# Nanobody variants against a Streptomyces anti-sigma factor antagonist

Target, an anti-sigma factor antagonist from an unclassified Streptomyces: MPREPVSPAQQIHVYETAGRTVVQLHGEIDIAVVLRVTAEMDAAINRPNTDVVVDLGPVEFLDCSGLGLLCRARRRAEERGGRLTLVCPHPRIRRMLRIVELDRVFAVTSTVDEALGVRTPAS

Starting nanobody, numbered sequentially rather than by an antibody scheme: QLQLVESGGGLVQAGGSLRLSCTASGSALAMGWFRQGPGKEREFVASIRVSDGGTYYVDSVKGRFTISRDNAKNTLYLQMNSLKSEDTAVYYCAALTIRNGEYDLHWGKGTRVTVSS

The two are predicted to dock like this:
Amino acid sequence: MPREPVSPAQQIHVYETAGRTVVQLHGEIDIAVVLRVTAEMDAAINRPNTDVVVDLGPVEFLDCSGLGLLCRARRRAEERGGRLTLVCPHPRIRRMLRIVELDRVFAVTSTVDEALGVRTPAS
Amino acid sequence: QLQLVESGGGLVQAGGSLRLSCTASGSALAMGWFRQGPGKEREFVASIRVSDGGTYYVDSVKGRFTISRDNAKNTLYLQMNSLKSEDTAVYYCAALTIRNGEYDLHWGKGTRVTVSS
């Protein structure tokens, strides 16, 4: 008797901008919705734009299962010669990444614009 | 390697019912159904979390389809009622497992459902 299951379409949105694929996650990402998120993430990574941005800005909750999704996504993007950049403005989630030593694995920014390199001149 | 075997597909008139089954050769964290209609991309239908039975449905099937699981038989079900022609598709069972801290996504070969008017 789940009182208010969130539609899987509300947990993930995929769009393209500035030559990048952006995967935006929303709300609570728990194991009950993870199957769809994993499938849609795989599809997003297989798009022609090999560089992927995963935007955690609208995420309310992320646990160890969510970290597993992110690790899988990064590996799959790298297997295609691309990179995965993580947008994470949340101090709590950034702390979790540090505790499990993933802060050195991911390229992490605070905003989508930073991940896309807007206003950052090429050196 | 986890094997998923679907059954229960067939031809049914609009307004009718079918029950799909999917037997898994091992345990999973979550299981679900996807479908692919003619000329369309594969789309999510429903999922269930194995540990507590939490469910999710795509809006177009809410109130008509019910996902359930028999833990003892390691079998996933999709009860499909009030079928419409737009439900015509190959239905795929999917399962999510974890190995070495990473998810693996497994697919069955599919079972065909045709809804005639």

All structures and outcomes here are computed predictions, and none has been tested experimentally.

## Trial 1: Ser47 to Leu

Replacing the binder's Ser47 with Leu is predicted to impair binding relative to the starting design, which remains the baseline. Serine hydrogen bonds to the backbone of target Ala32, in a loop. A leucine side chain cannot make that bond and may crowd the loop, although the variant is not placed reliably enough to tell.

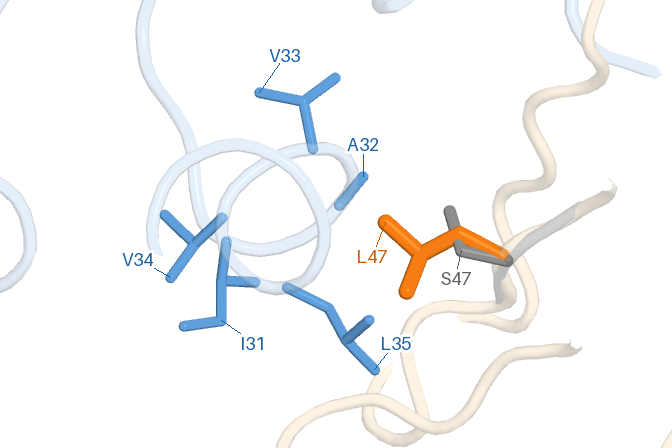
Ser47 to Leu, overlaid on the baseline pose, with the old side chain gray, the new one orange and target residues Ile31 through Leu35 blue. Here and below, any dashes link polar atoms that lie close in one sampled model; a bond that most other predictions lack is treated as absent in the text.

## Trial 2: Arg49 to Asn, Leu96 to Phe, Leu105 to Ile

With Arg49 to Asn, Leu96 to Phe and Leu105 to Ile, predicted affinity falls. In the baseline, Arg49 forms a salt bridge with target Asp30, while the leucines cover Val34, Leu35, Thr38 and Ala39 on a target helix. Losing the charge or reshaping this nonpolar patch could be responsible, but the variant's pose is uncertain and the effects cannot be separated.

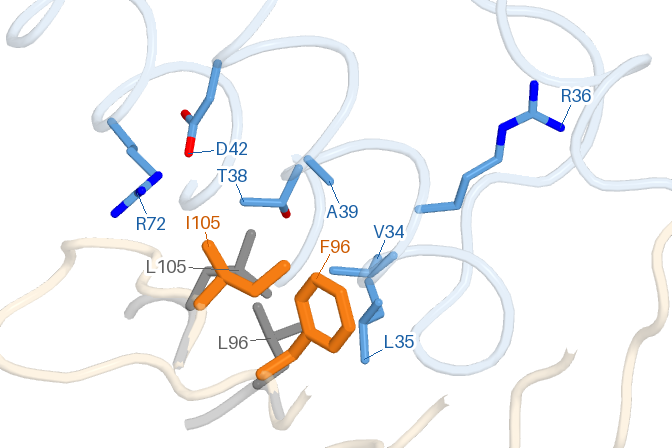
Leu96 to Phe and Leu105 to Ile, overlaid on the baseline pose near target Val34, Leu35, Thr38 and Ala39.

## Trial 3: Gly32 to Met, Arg49 to Met

The calculation disfavors Gly32 to Met combined with Arg49 to Met. The binder's Gly32 grazes target Leu35, and there may be little room there for a side chain. Met49 is long like arginine but has no charge to pair with target Asp30. Either explanation is tentative, since no dependable pose emerges.

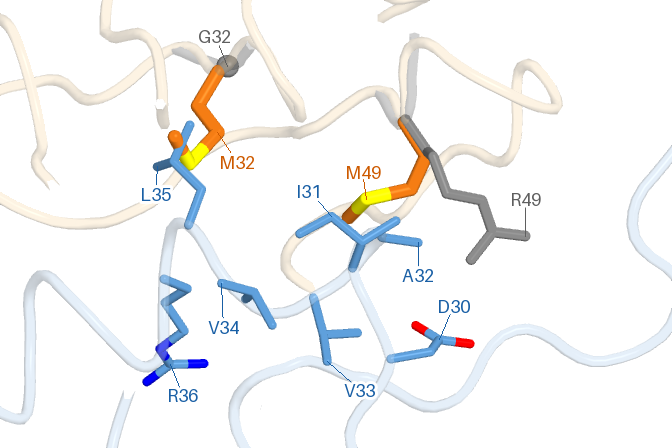
Gly32 to Met and Arg49 to Met, overlaid on the baseline pose beside target Asp30 through Arg36.

## Trial 4: Ser47 to Phe

Ser47 to Phe underperforms in silico. Like leucine, phenylalanine adds bulk and removes the hydroxyl that can bond to the backbone of target Ala32. The complex is again poorly defined, and together the two results suggest that large nonpolar side chains do not suit this position.

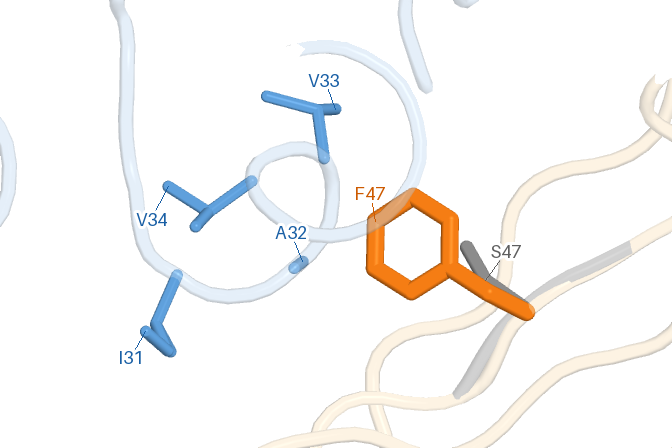
Ser47 to Phe, overlaid on the baseline pose next to target Ile31 through Val34.

## Trial 5: Gly101 to Met

Predicted affinity rises with Gly101 to Met, and this variant becomes the baseline. The position lies in the binder's CDR3 loop, where both residues only skim target Gly68. Elsewhere, binder Tyr56 loses contact with target Pro8. These contacts do not explain the gain, though replacing a flexible glycine might steady the loop.

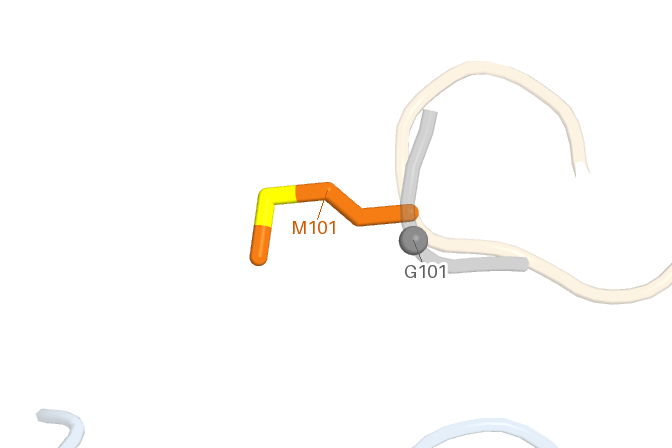
Gly101 to Met, with no target residue near enough to be drawn.

## Trial 6: Ser47 to Asn

Ser47 to Asn is disfavored by the calculation, so serine stays. In the current baseline, serine only brushes target Ala32 and Leu35. Asparagine rests against Ala32 and hydrogen bonds to its backbone, but the backbone of binder Tyr103 loses its bond to target Arg72. The larger residue may gain local contact at the expense of the fit elsewhere.

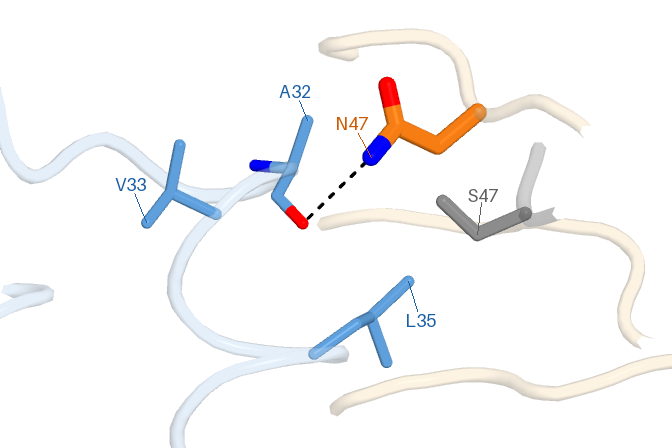
Ser47 to Asn beside target Ala32, Val33 and Leu35.

## Trial 7: Glu102 to Arg, Tyr103 to Arg

Changing both Glu102 and Tyr103 to Arg is predicted to be damaging. The binder's Glu102 forms a salt bridge with target Arg75, and its Tyr103 lies among target Ile31, Val34, Ser65, Gly68 and Leu69. The variant cannot be placed with confidence, but repulsion between the new arginines and target Arg72 and Arg75 is a plausible cause.

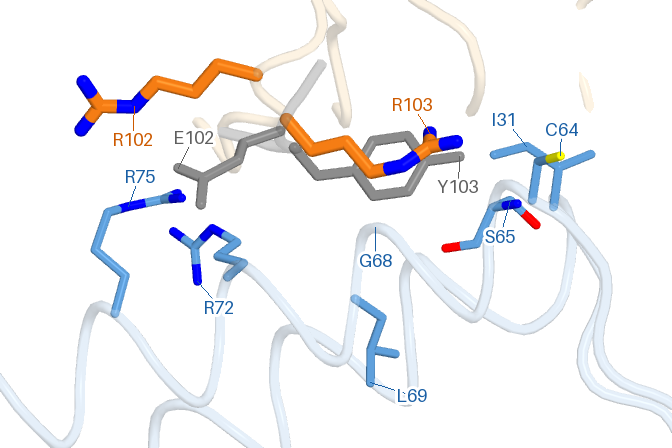
Glu102 to Arg and Tyr103 to Arg, with target residues including Ser65, Gly68, Arg72 and Arg75.

## Trial 8: Gly32 to Leu, Leu96 to Ile

Gly32 to Leu together with Leu96 to Ile makes predicted affinity fall sharply. Both binder positions border target Leu35, and Leu96 also meets target Val34 and Thr38. Added bulk at position 32, or branching closer to the backbone at 96, could keep this helix from seating. With no reliable pose, neither can be singled out.

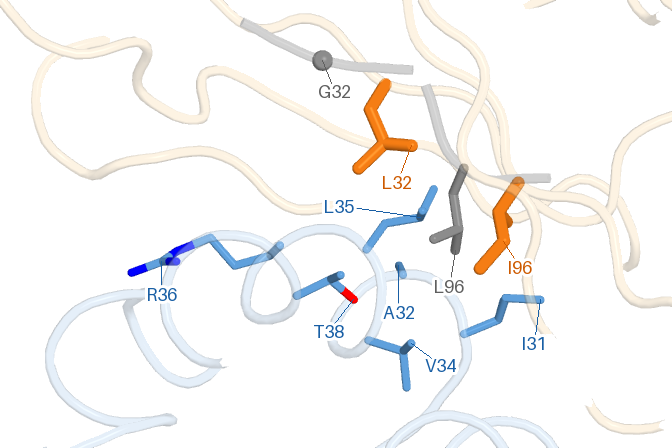
Gly32 to Leu and Leu96 to Ile near target Val34, Leu35 and Thr38.

## Trial 9: Gly54 to Lys, Tyr103 to Asn, Asp104 to Glu

The combination of Gly54 to Lys, Tyr103 to Asn and Asp104 to Glu is predicted to improve binding greatly, and all three enter the baseline. Asn103 gives up tyrosine's contacts with target Ile31, Val34 and Leu69. It instead hydrogen bonds to target Thr38 and the backbone of Ser65, while its own backbone bonds to that of Gly68 and keeps the link to Arg72.

Nearby, binder Ile98 now meets target Ser65, binder Met101 reaches target Val100, and binder Glu102 lies against target Arg72, although binder Ala30 leaves target Leu35. Lys54 makes no lasting contact, and Glu104 loses aspartate's salt bridge to target Arg72. The pattern suggests that a compact polar residue at 103 lets CDR3 settle more closely, but this trial does not isolate it.

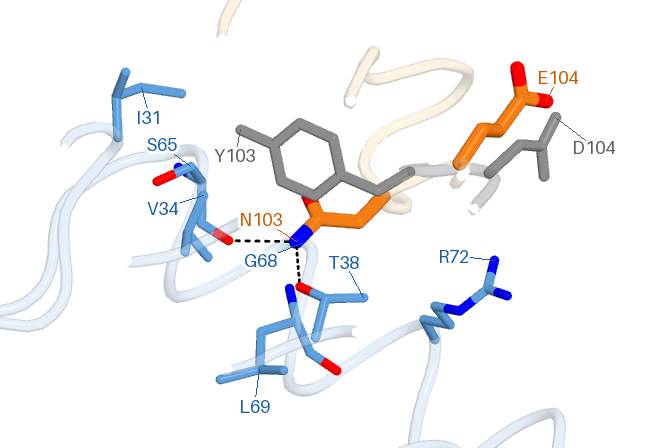
Tyr103 to Asn and Asp104 to Glu, with target residues including Thr38, Ser65, Gly68 and Arg72.

## Trial 10: Ala94 to Ile, Ala95 to Ile, Met101 to Gln

A variant carrying Ala94 to Ile, Ala95 to Ile and Met101 to Gln underperforms badly in silico. Ile94 gains contact with target Leu35 while binder Phe34 loses it, and Ile95 remains peripheral. Gln101 lacks methionine's contact with target Val100. The extra bulk may merely displace existing packing, while the polar glutamine gives up a hydrophobic contact.

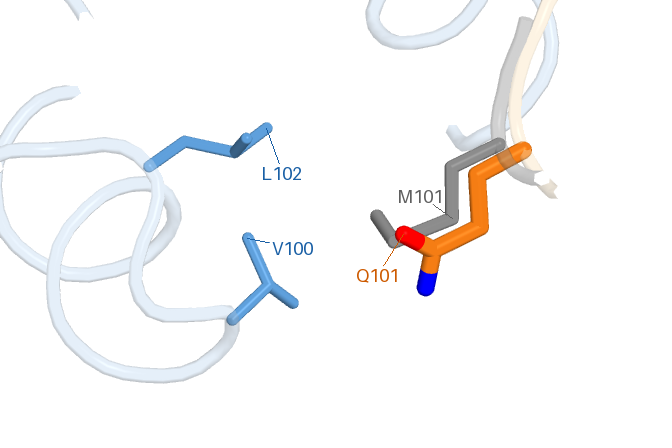
Met101 to Gln near target Val100 and Leu102.

## Trial 11: Arg99 to Pro, Met101 to Gly, Glu102 to Ala

The calculation strongly disfavors Arg99 to Pro, Met101 to Gly and Glu102 to Ala as a set. Trimming binder positions 101 and 102 removes the contact with target Val100 and the salt bridge to target Arg75, both likely contributors. Position 99 has no consistent partner before or after, though proline could alter the loop's shape.

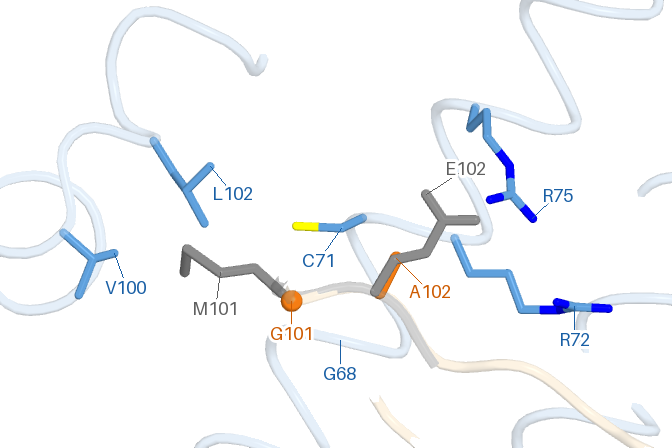
Met101 to Gly and Glu102 to Ala, with target residues including Arg72, Arg75 and Val100.

## Trial 12: Lys54 to Tyr, Glu104 to Gln

Lys54 to Tyr with Glu104 to Gln is predicted to be advantageous, and both are carried into the baseline. Where lysine found no steady partner, Tyr54 lies against target Ala32, and neighboring binder Tyr56 gains a hydrogen bond to target Gln11. Position 104 stays at the fringe of target Arg72. The contacts point toward the tyrosine, although the replacements are not tested separately.

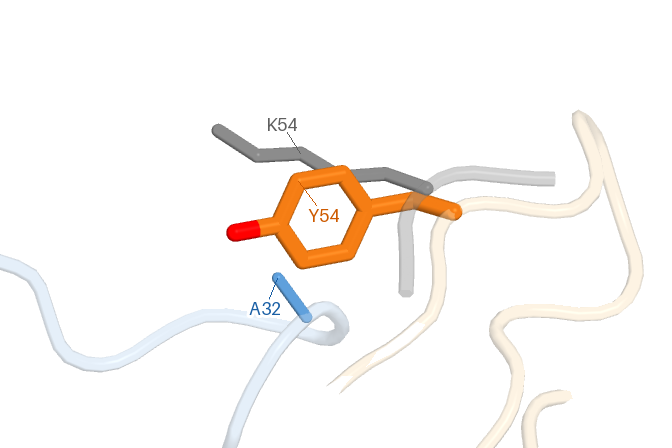
Lys54 to Tyr beside target Ala32.

## Trial 13: Arg49 to Met

On its own, Arg49 to Met lowers predicted affinity. Both side chains lie along target Ile31 and Ala32, and arginine shows no salt bridge to target Asp30 in this baseline. The visible loss is the hydrogen bond between binder Tyr56 and target Gln11, so arginine may help organize this edge of the interface.

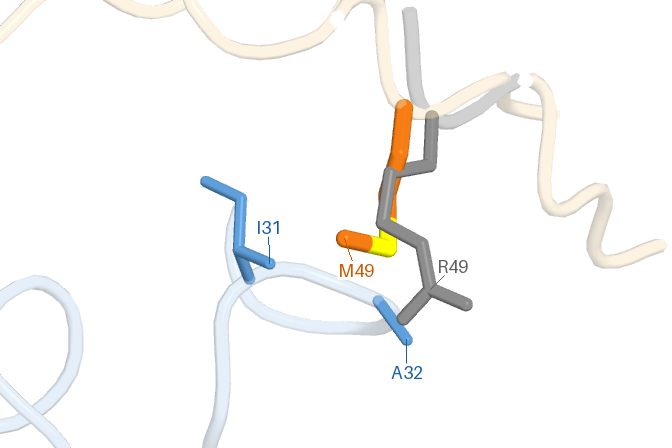
Arg49 to Met next to target Ile31 and Ala32.

## Trial 14: Met101 to Leu

Met101 to Leu is predicted to be tolerated, with essentially no change, and the baseline keeps methionine. Leucine exchanges contact with target Val100 for contact with target Cys71 and Leu102. This hydrophobic patch appears to accept either nonpolar side chain.

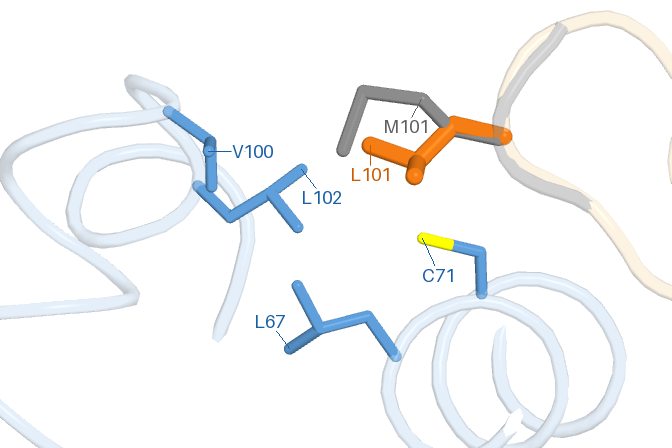
Met101 to Leu among target Leu67, Cys71, Val100 and Leu102.

## Trial 15: Ala95 to Trp, Met101 to Asn, Gln104 to Asp

With Ala95 to Trp, Met101 to Asn and Gln104 to Asp, predicted affinity drops steeply. Tryptophan may be too large where alanine just reaches target Leu35, and asparagine is a poor chemical match for target Val100. Asp104 returns a negative charge to a position near target Arg72. The pose is too uncertain to show which change matters.

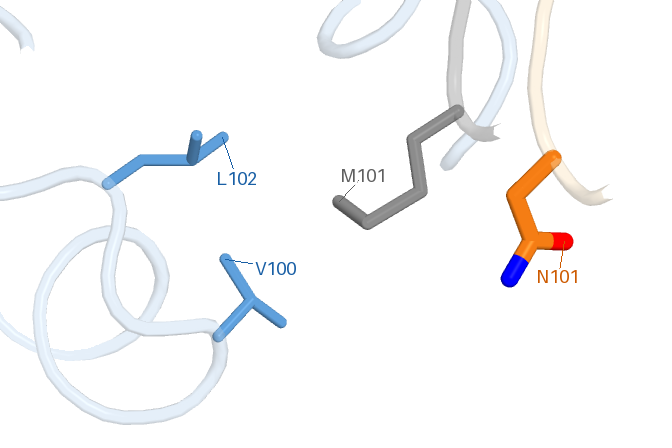
Met101 to Asn, overlaid on the baseline pose near target Val100 and Leu102.

## Trial 16: Leu96 to Thr, Asn103 to Tyr

Pairing Leu96 to Thr with Asn103 to Tyr is predicted to impair binding severely. Threonine offers less nonpolar surface to target Val34 and Leu35, and tyrosine puts a large ring where asparagine bonds to target Thr38 and Ser65. Both could contribute, but the variant has no trustworthy pose to inspect.

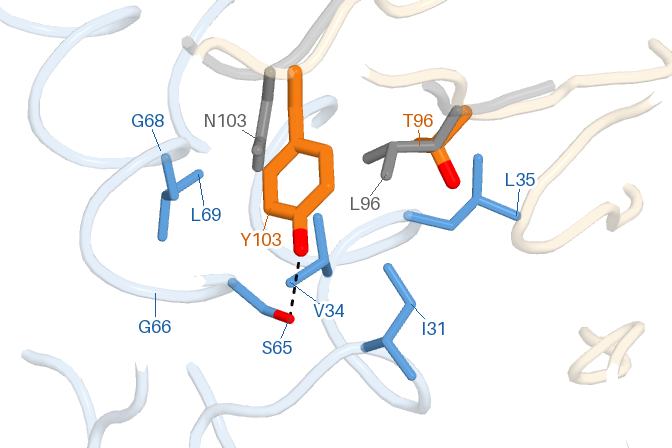
Leu96 to Thr and Asn103 to Tyr near target Val34, Leu35, Ser65 and Gly68.

## Trial 17: Asn103 to Arg

Asn103 to Arg alone is heavily disfavored by the calculation. Arginine still touches target Ser65 and Gly68 and keeps the backbone bond to Arg72, but the hydrogen bonds to Thr38, Ser65 and Gly68 disappear. Binder Tyr56, Ile98 and Met101 also lose their respective contacts with target Gln11, Ser65 and Val100. This single replacement suggests that the fit at 103 supports much of the interface.

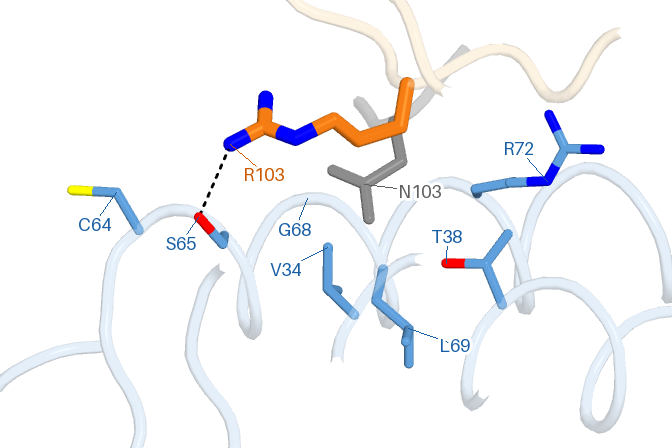
Asn103 to Arg, with target residues including Thr38, Ser65, Gly68 and Arg72.

## Trial 18: Glu102 to Gln, Gln104 to Asp, Leu105 to Lys

Together, Glu102 to Gln, Gln104 to Asp and Leu105 to Lys are predicted to be very damaging. The binder adopts a different pose, with Gln102 just reaching target Arg95 and neither Asp104 nor Lys105 steadily engaged. Gone are the salt bridge to target Arg75 and leucine's contacts with target Thr38, Ala39 and Arg72, which may have held the baseline orientation.

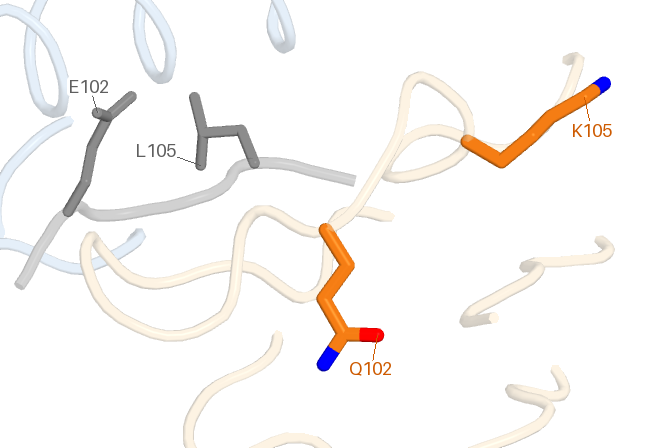
Glu102 to Gln and Leu105 to Lys, with the baseline binder overlaid on the new pose and no target residue near enough to be drawn.

## Trial 19: Met31 to Phe

Met31 to Phe leaves predicted affinity about level, and the baseline is retained. Either residue makes only glancing contact with target Leu35, which may explain the tolerance. Binder Tyr56 picks up contact with target Val33 without evident benefit.

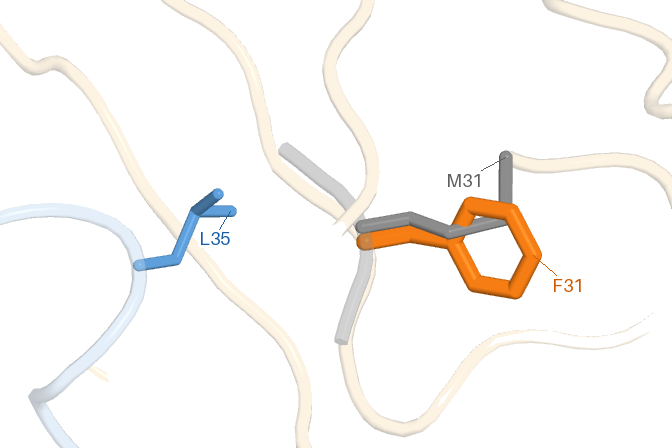
Met31 to Phe beside target Leu35.

## The resulting design

The best design overall comes from trial 12: QLQLVESGGGLVQAGGSLRLSCTASGSALAMGWFRQGPGKEREFVASIRVSDGYTYYVDSVKGRFTISRDNAKNTLYLQMNSLKSEDTAVYYCAALTIRNMENQLHWGKGTRVTVSS

It differs from the start by Gly54 to Tyr, Gly101 to Met, Tyr103 to Asn and Asp104 to Gln. It far outperforms the starting design in silico, and its interface is predicted with confidence.

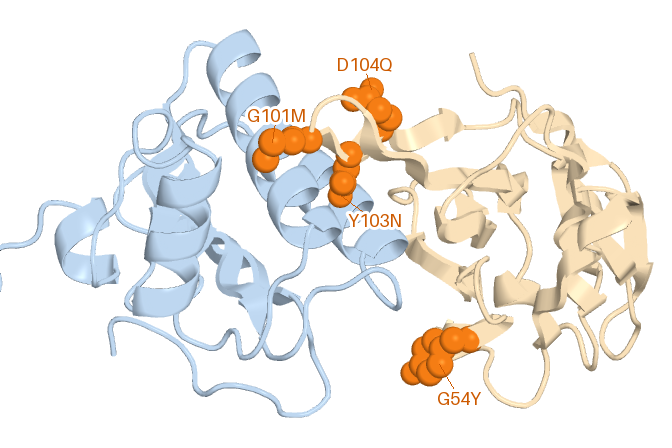
The whole final complex, with the target pale blue, the binder pale orange and side chains that differ from the start shown as orange spheres.

## What this target wants from a binder

The predictions favor a compact hydrogen-bonding residue at binder position 103, where asparagine links target Thr38 to the helix bearing Ser65, Gly68 and Arg72. Beside it, they favor nonpolar Met or Leu at 101, facing the patch around target Val100. An acidic Glu102 opposite target Arg75 also appears preferred, though that evidence comes only from combined replacements.

The target helix from Val34 to Ala39 is covered by hydrophobic binder residues Phe34, Leu96, Leu105 and Trp107. Every variant altering either leucine is disfavored, always alongside other changes, while the two aromatics are untested. Around target Ile31 and Ala32, the favored binder keeps a small Ser47, a long, charged Arg49 and an aromatic Tyr54, with Tyr56 bonding to target Gln11 and Arg36.

Single replacements argue against Leu, Phe or Asn at binder position 47, Met at 49 and Arg at 103. Combined ones argue more tentatively against bulk at 32, 94 and 95, polar residues at 96 and 101, and positive charge at 102 or 105. Across the series, an added local contact is not enough, and the predictions favor keeping the hydrogen bonds around binder Asn103 together with the nonpolar cover of the neighboring target helix.